# Mutations in a minibinder against a DUF4279 protein

A tyrosine on the last strand of the target, a DUF4279 domain-containing protein from Paenibacillaceae, presents its ring at the end of a row of acidic side chains. A lysine-rich loop flanks this site, where a 94-residue minibinder is modelled. Every verdict on binding comes from a predicted interface: structures and outcomes are computed, not measured.

Target sequence: MIEFDIYGDDFNPQIITDQLNIQPHTSWRKGDSVEGKPIVRKKSCWSFSTGYQESLDINDQLSEIIERFQGESEKLIELKKAHNLEILVSIVINIEENQKPAMNFNKEAISFIHQIGAEVDIDLYIYS

Starting binder, the initial running best: MKGVKFSVIKDGVEIRFKIPEYRDFAPNHELVILESEDATKKLFIHREGNVFHLTVRVFDPELVGSRAWKKVADRYASSLEEALEIARKVLRAQ

Modelled complex:
Amino acid sequence: MIEFDIYGDDFNPQIITDQLNIQPHTSWRKGDSVEGKPIVRKKSCWSFSTGYQESLDINDQLSEIIERFQGESEKLIELKKAHNLEILVSIVINIEENQKPAMNFNKEAISFIHQIGAEVDIDLYIYS
Amino acid sequence: MKGVKFSVIKDGVEIRFKIPEYRDFAPNHELVILESEDATKKLFIHREGNVFHLTVRVFDPELVGSRAWKKVADRYASSLEEALEIARKVLRAQ
């Protein structure tokens, strides 16, 4: 699964939806309850997800993110500046039956991530 | 130990877990996931040869995406009983 998160201290996530004309998969504001936990959010977030997919290469899903957001790079930069936001690309890998995907970043992916000032996090869950 | 349940009590609150059995870890590094009652802590146990590897994650509401489940510890145990005792102590600490 790859998740594209736009987050900051306290902002209305609807501004992202309105500017990009892209619906998030989930969003929240600072102070919202975290479902199933006795805690509240400390950041506001607008989140788009590819969902979990069977794949042997992270680029199968990373290309979906790039195709969706690359055309919005100028708007993303403007939103970050106007609202003091950050962008995180989360790559969550569930390894089952010792099947490990290819994990590489090509020049197009690196260029896009750098252009929008995003960070990348890779999280591995080994199930078998 | 067949379907053994153990509890962690903190501030008068009982935290309950499904206790894994040895066969839940075999064969091939099968993973058992334990979660605190308030769902803010996860402990992953899997067998690595003759030892048990424990990984601890704690939910951090300051973080987003995959960073929110912050890895805070790795532990090793030489037996299932030791692994479960470590798990009980870790998941009790809130």

## R57K and S66Y

Binder Arg57 forms a salt bridge with target Asp123 and a hydrogen bond with Tyr125, while binder Ser66 hydrogen-bonds to target Ser90 and Asp121. In silico, the pair should lower affinity sharply. No reliable complex emerges. Lysine may lack arginine's reach, and tyrosine may crowd the serine's site.

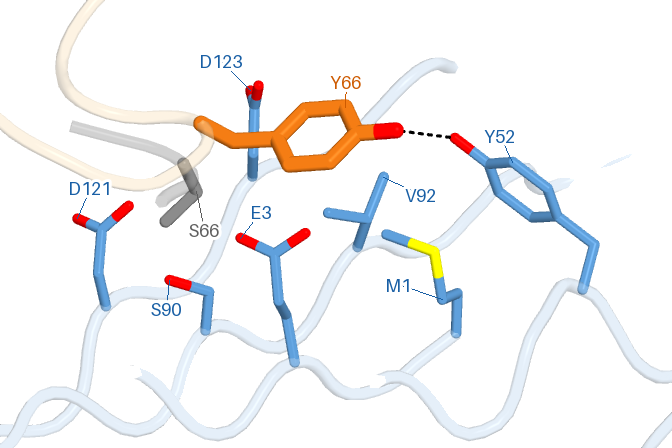
S66Y is shown with the old side chain gray, the new one orange, and target residues including Ser90, Asp121 and Asp123 blue. The close-ups each come from a single predicted structure, whose polar contacts are dashed; the text goes by what most predictions agree on, which may be fewer bonds.

## R57Y, F59Q and G65R

Binder Arg57 pairs with target Asp123, binder Phe59 rests against target Val34, Lys37 and Ile39, and the binder's Gly65 backbone hydrogen-bonds to target Asp5. The predicted effect on affinity is strongly detrimental. The binder's placement becomes uncertain, perhaps through lost charge pairing, weaker hydrophobic contact or crowding at the glycine.

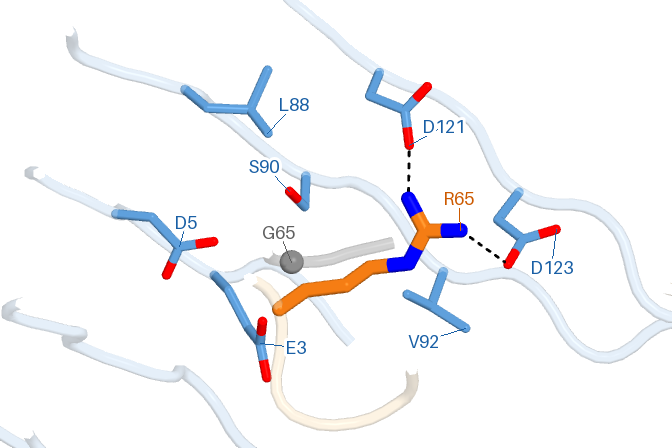
G65R is shown with target Glu3, Asp5 and Ser90.

## A39I and E62R

Binder Ala39 grazes target Gly36 and Lys37, and binder Glu62 lies against target Lys42. The variant is predicted to be strongly affinity-lowering. Its contacts cannot be assigned, but added bulk and positive charge may suit this basic loop poorly.

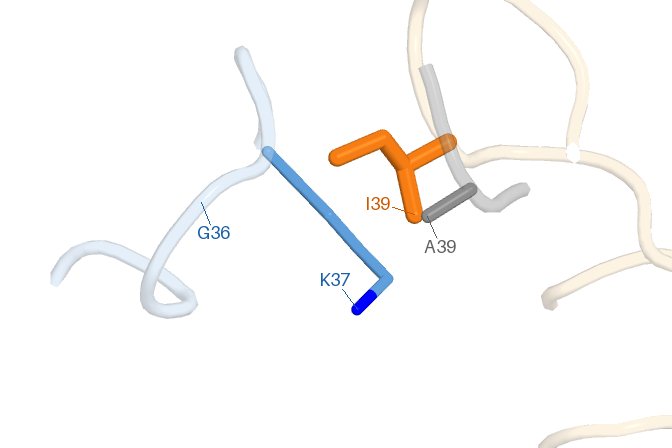
A39I is shown with target Gly36 and Lys37.

## D38G and R67H

Binder Asp38 touches target Pro38, while binder Arg67 forms salt bridges with target Glu119 and Asp121. In silico, these mutations should greatly reduce affinity. No dependable arrangement results. Histidine, shorter and mostly neutral, probably cannot replace the arginine, and glycine may loosen its loop.

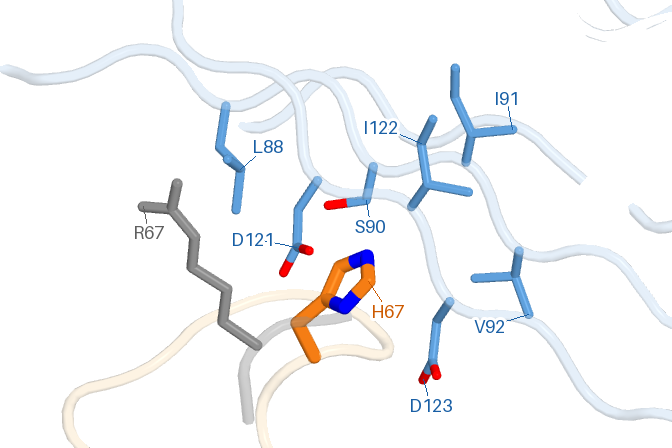
R67H is shown with target Leu88, Asp121 and Asp123.

## L31I and F44L

On the binder's strands, Leu31 contacts target Tyr127 and Phe44 contacts target Tyr125. No appreciable effect on affinity is expected, and the starting design remains the running best. Binder Ile31 only brushes target Ile126, while binder Leu44 still meets target Tyr125, suggesting that an aliphatic side chain suffices there. Binder Val64 gains contact with target Asp5, and binder Arg57 loses its packing against target Tyr125.

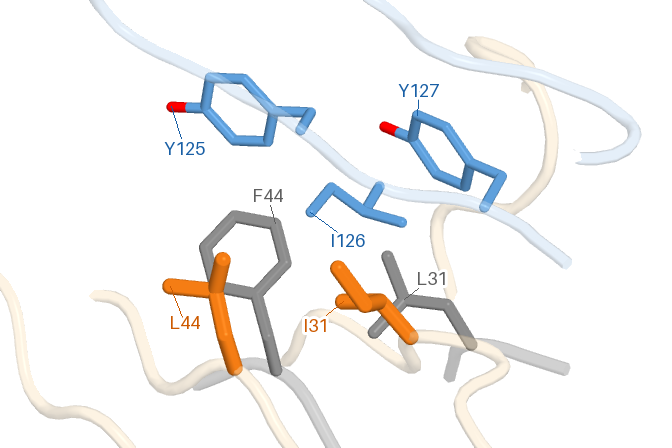
L31I and F44L are shown with target Tyr125, Ile126 and Tyr127.

## F44D and S66A

Binder Phe44 lies against target Tyr125, and binder Ser66 bonds to target Ser90 and Asp121. Modelling classes the variant as strongly affinity-lowering. It yields no trustworthy complex, plausibly because a charge replaces a hydrophobic contact and alanine lacks the hydroxyl.

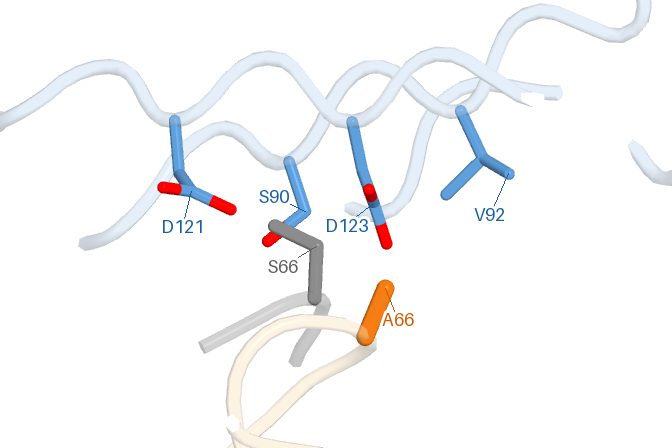
S66A is shown with target Ser90 and Asp121.

## F44W, R57F and P61W

Binder Phe44 and Arg57 both contact target Tyr125. Binder Pro61 meets target Ile39 and shares a backbone hydrogen bond with target Lys42. In silico, affinity should fall steeply. The binding geometry is unresolved; the large rings may not fit, and phenylalanine cannot form a salt bridge.

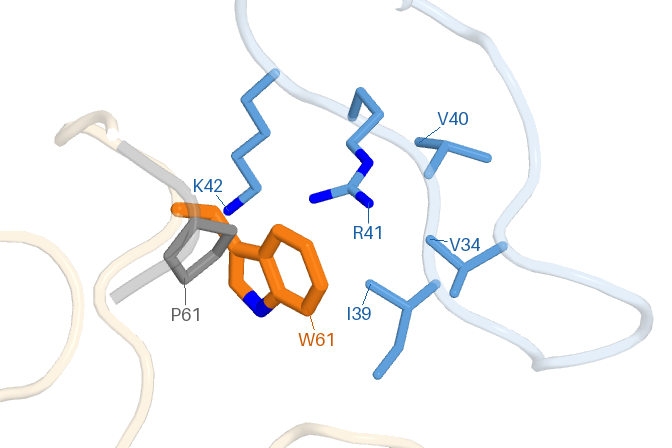
P61W is shown with target Ile39, Arg41 and Lys42.

## A39G and S66N

Binder Ala39 skims target Gly36 and Lys37, while binder Ser66 engages target Ser90 and Asp121. The computed effect on affinity is severely detrimental. The binder cannot be placed reliably. Even asparagine may be too large for the serine's site, although glycine's flexibility could also contribute.

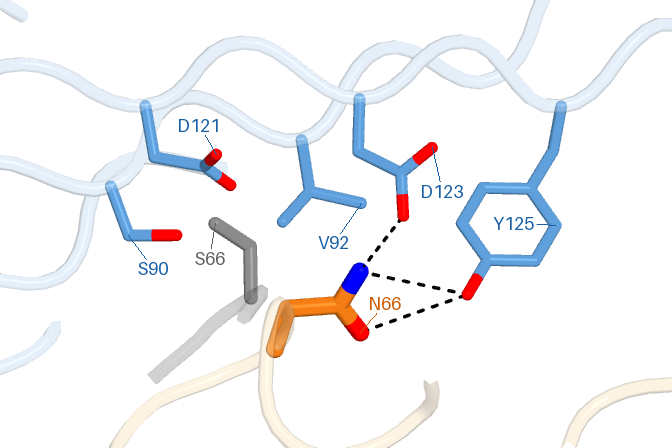
S66N is shown with target Ser90, Asp121 and Asp123.

## A68I and K89E

Neither Ala68, in a binder loop, nor Lys89, in its helix, contacts the target consistently. The variant is predicted to be affinity-enhancing and becomes the running best, carrying both mutations forward.

Binder Ile68 only grazes target Arg41, and binder Glu89 has no steady partner. Elsewhere, binder Leu31 gains a backbone hydrogen bond with target Tyr127, binder Thr40 meets target Ile39, and binder Glu62 forms a salt bridge with target Lys43. The benefit may therefore come indirectly, from how the binder sits.

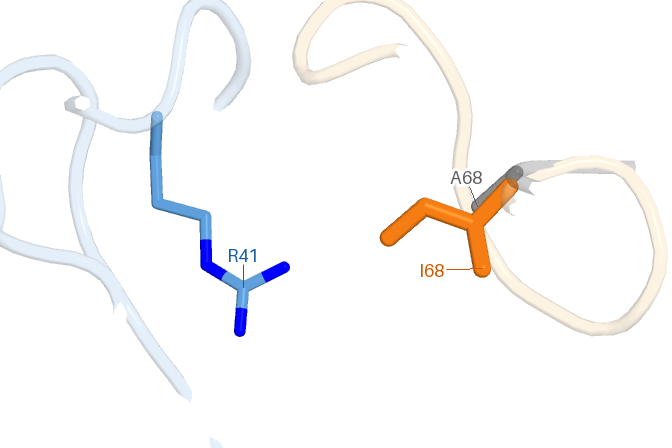
A68I is shown with target Arg41.

## S66R and W69D

Binder Ser66 bonds to target Ser90 and Asp121, and binder Trp69 leans on target Lys37. In silico, the pair should weaken binding greatly. No credible complex is obtained. Arginine may be too long despite the nearby acids, while aspartate gives up tryptophan's broad surface.

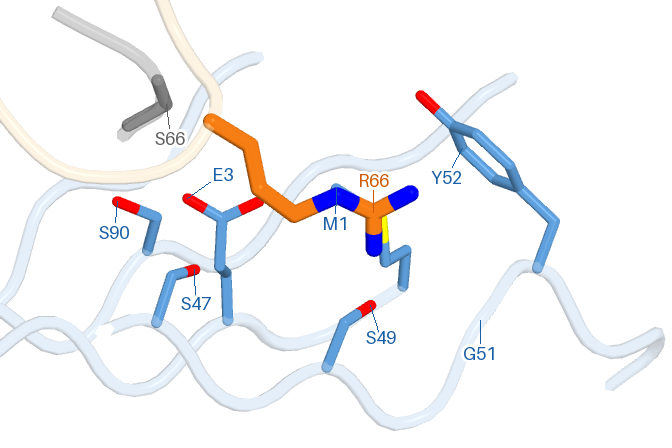
S66R, overlaid on the earlier design's pose, is shown with target Glu3, Tyr52 and Ser90.

## D38E and R57H

Binder Asp38 touches target Pro38, and binder Arg57 links target Asp123 and Tyr125. The expected effect on affinity is detrimental. Binder Glu38 keeps the proline contact, but His57 has no steady partner, making the lost arginine the likelier cause. Binder Thr40 and Pro61 also lose target Ile39, and binder Leu31 loses its backbone bond.

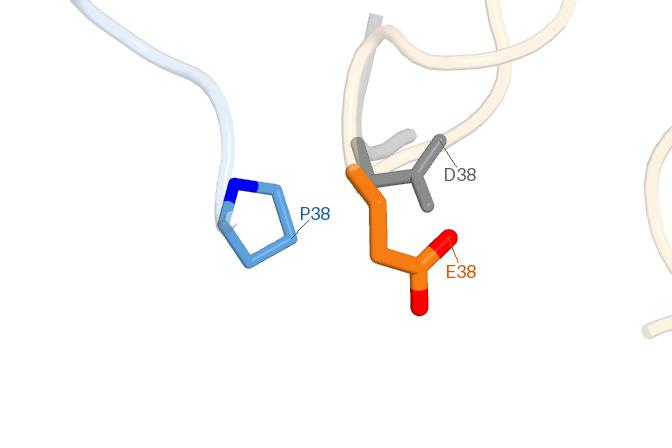
D38E is shown with target Pro38.

## I33T, V64S and S66R

Binder Ile33 brushes target Tyr127, binder Val64 sits against target Asp5, Tyr7 and Cys45, and binder Ser66 bonds to target Ser90 and Asp121. The prediction marks this variant as strongly affinity-lowering. Its placement is uncertain, possibly because reduced hydrophobic surface compounds an oversized arginine.

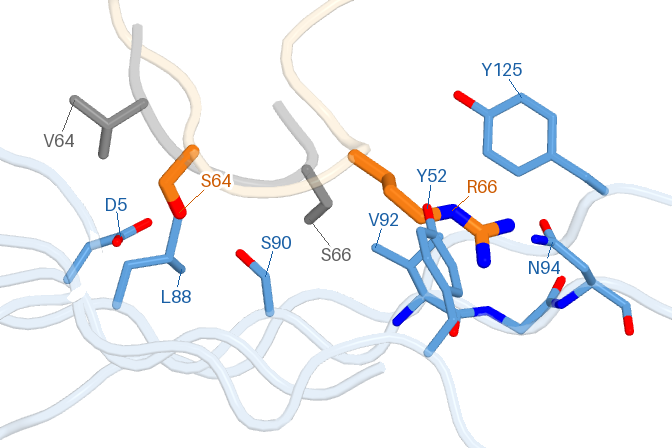
S66R and V64S, overlaid on the earlier design's pose, are shown with target Asp5, Ser90 and Val92.

## K18R, P20V and E48L

Binder Lys18, Pro20 and Glu48 lie in strands and make no lasting target contact. In silico, the mutations should raise affinity substantially, and all three enter the running best.

The new side chains also lack steady partners. However, binder Arg23 now forms a salt bridge with target Glu96, rests against target Tyr127 and hydrogen-bonds to its backbone. The interactions gained earlier by binder Leu31, Thr40 and Glu62 disappear. Replacing proline with valine may regularize the strand bearing Arg23, but no variant isolates that mutation.

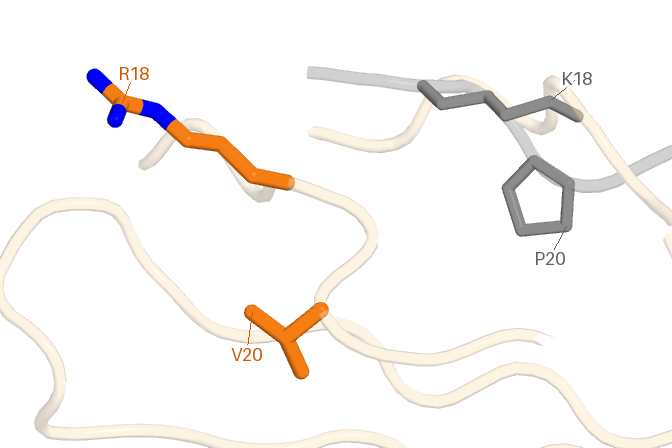
K18R and P20V are shown with the old binder overlaid on the new pose and no target residue near enough to draw.

## I33W, A39K and V64F

Binder Ile33 now contacts target Tyr127, binder Ala39 meets target Lys37, and binder Val64 touches target Tyr7 and Cys45. The predicted effect on affinity is strongly detrimental. Binder Phe64 additionally reaches target Trp28 and Lys43, but binder Trp33 and Lys39 make only glancing contact, and binder Phe25 loses target Tyr127. Disturbed packing around that tyrosine, or repulsion between lysines, may outweigh the additions.

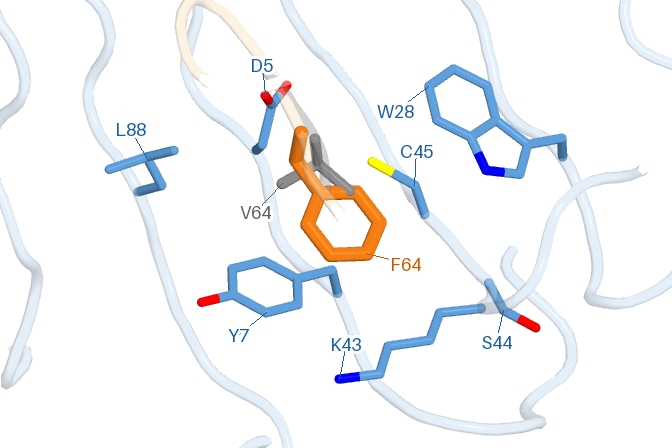
V64F is shown with target Tyr7, Trp28, Lys43 and Cys45.

## F59Y and S66D

Binder Phe59 rests on target Val34, Lys37 and Ile39, while binder Ser66 bonds to target Ser90 and Asp121. The variant is computed to be affinity-lowering. Binder Tyr59 keeps the ring contacts and adds a hydrogen bond to target Arg41. Binder Asp66 bonds to target Tyr125 but loses the serine's side-chain bonds and sits near target Asp121 and Asp123, so charge repulsion is a likely cost.

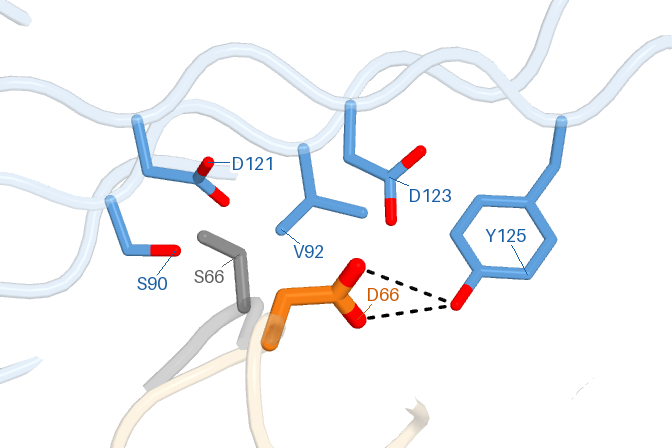
S66D is shown with target Asp121, Asp123 and Tyr125.

## S66P and I68Y

Binder Ser66 hydrogen-bonds to target Ser90 and Asp121, and binder Ile68 skims target Arg41. In silico, the pair should lower affinity sharply. Binder Tyr68 remains peripheral, while Pro66 touches target Glu3, Ser90 and Val92 without hydrogen bonding. Binder Arg67 loses its salt bridges and bonds to target Tyr7, suggesting a distorted loop.

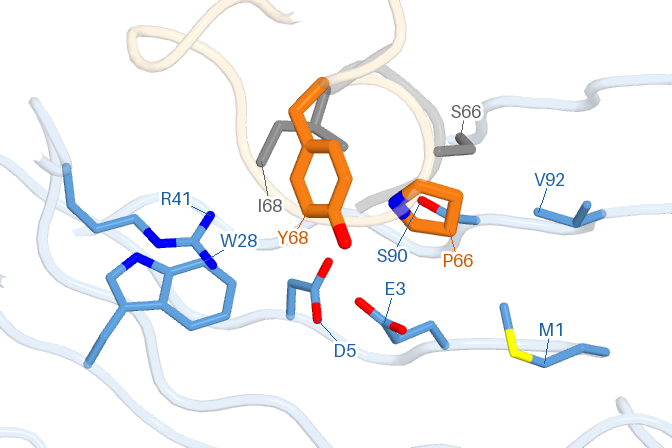
S66P and I68Y are shown with target Glu3, Arg41, Ser90 and Val92.

## The final design and what the target favors

The overall best design carries K18R, P20V, E48L, A68I and K89E, and its predicted binding is far better than that of the start.

Final sequence: MKGVKFSVIKDGVEIRFRIVEYRDFAPNHELVILESEDATKKLFIHRLGNVFHLTVRVFDPELVGSRIWKKVADRYASSLEEALEIAREVLRAQ

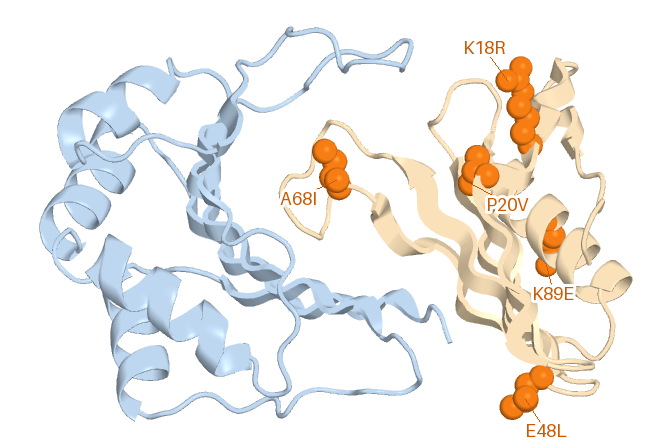
The final complex is shown with the target pale blue, the binder pale orange and the mutated side chains as orange spheres.

The predictions favor binder arginines facing the target's acids: Arg57 at Asp123, Arg67 at Glu119 and Asp121, and Arg23 at Glu96. At binder position 66 they favor a small, neutral hydrogen-bonding residue. Every variant replacing Ser66 or Arg57 fares worse, though always alongside other mutations.

Hydrophobic side chains complete the modelled interface. Binder Phe25, Leu31 and Ile33 gather at target Tyr127, and phenylalanine or leucine at binder position 44 meets target Tyr125. Binder Phe59, Pro61 and Trp69 line the target's lysine-rich loop, while binder Val64 covers target Tyr7 and Cys45.

The predictions argue against extra bulk at these contacts, negative charge beside the acidic strand and positive charge beside the basic loop. They favor preserving the central contacts and varying positions outside them, where mutations appear to help existing side chains reach the target.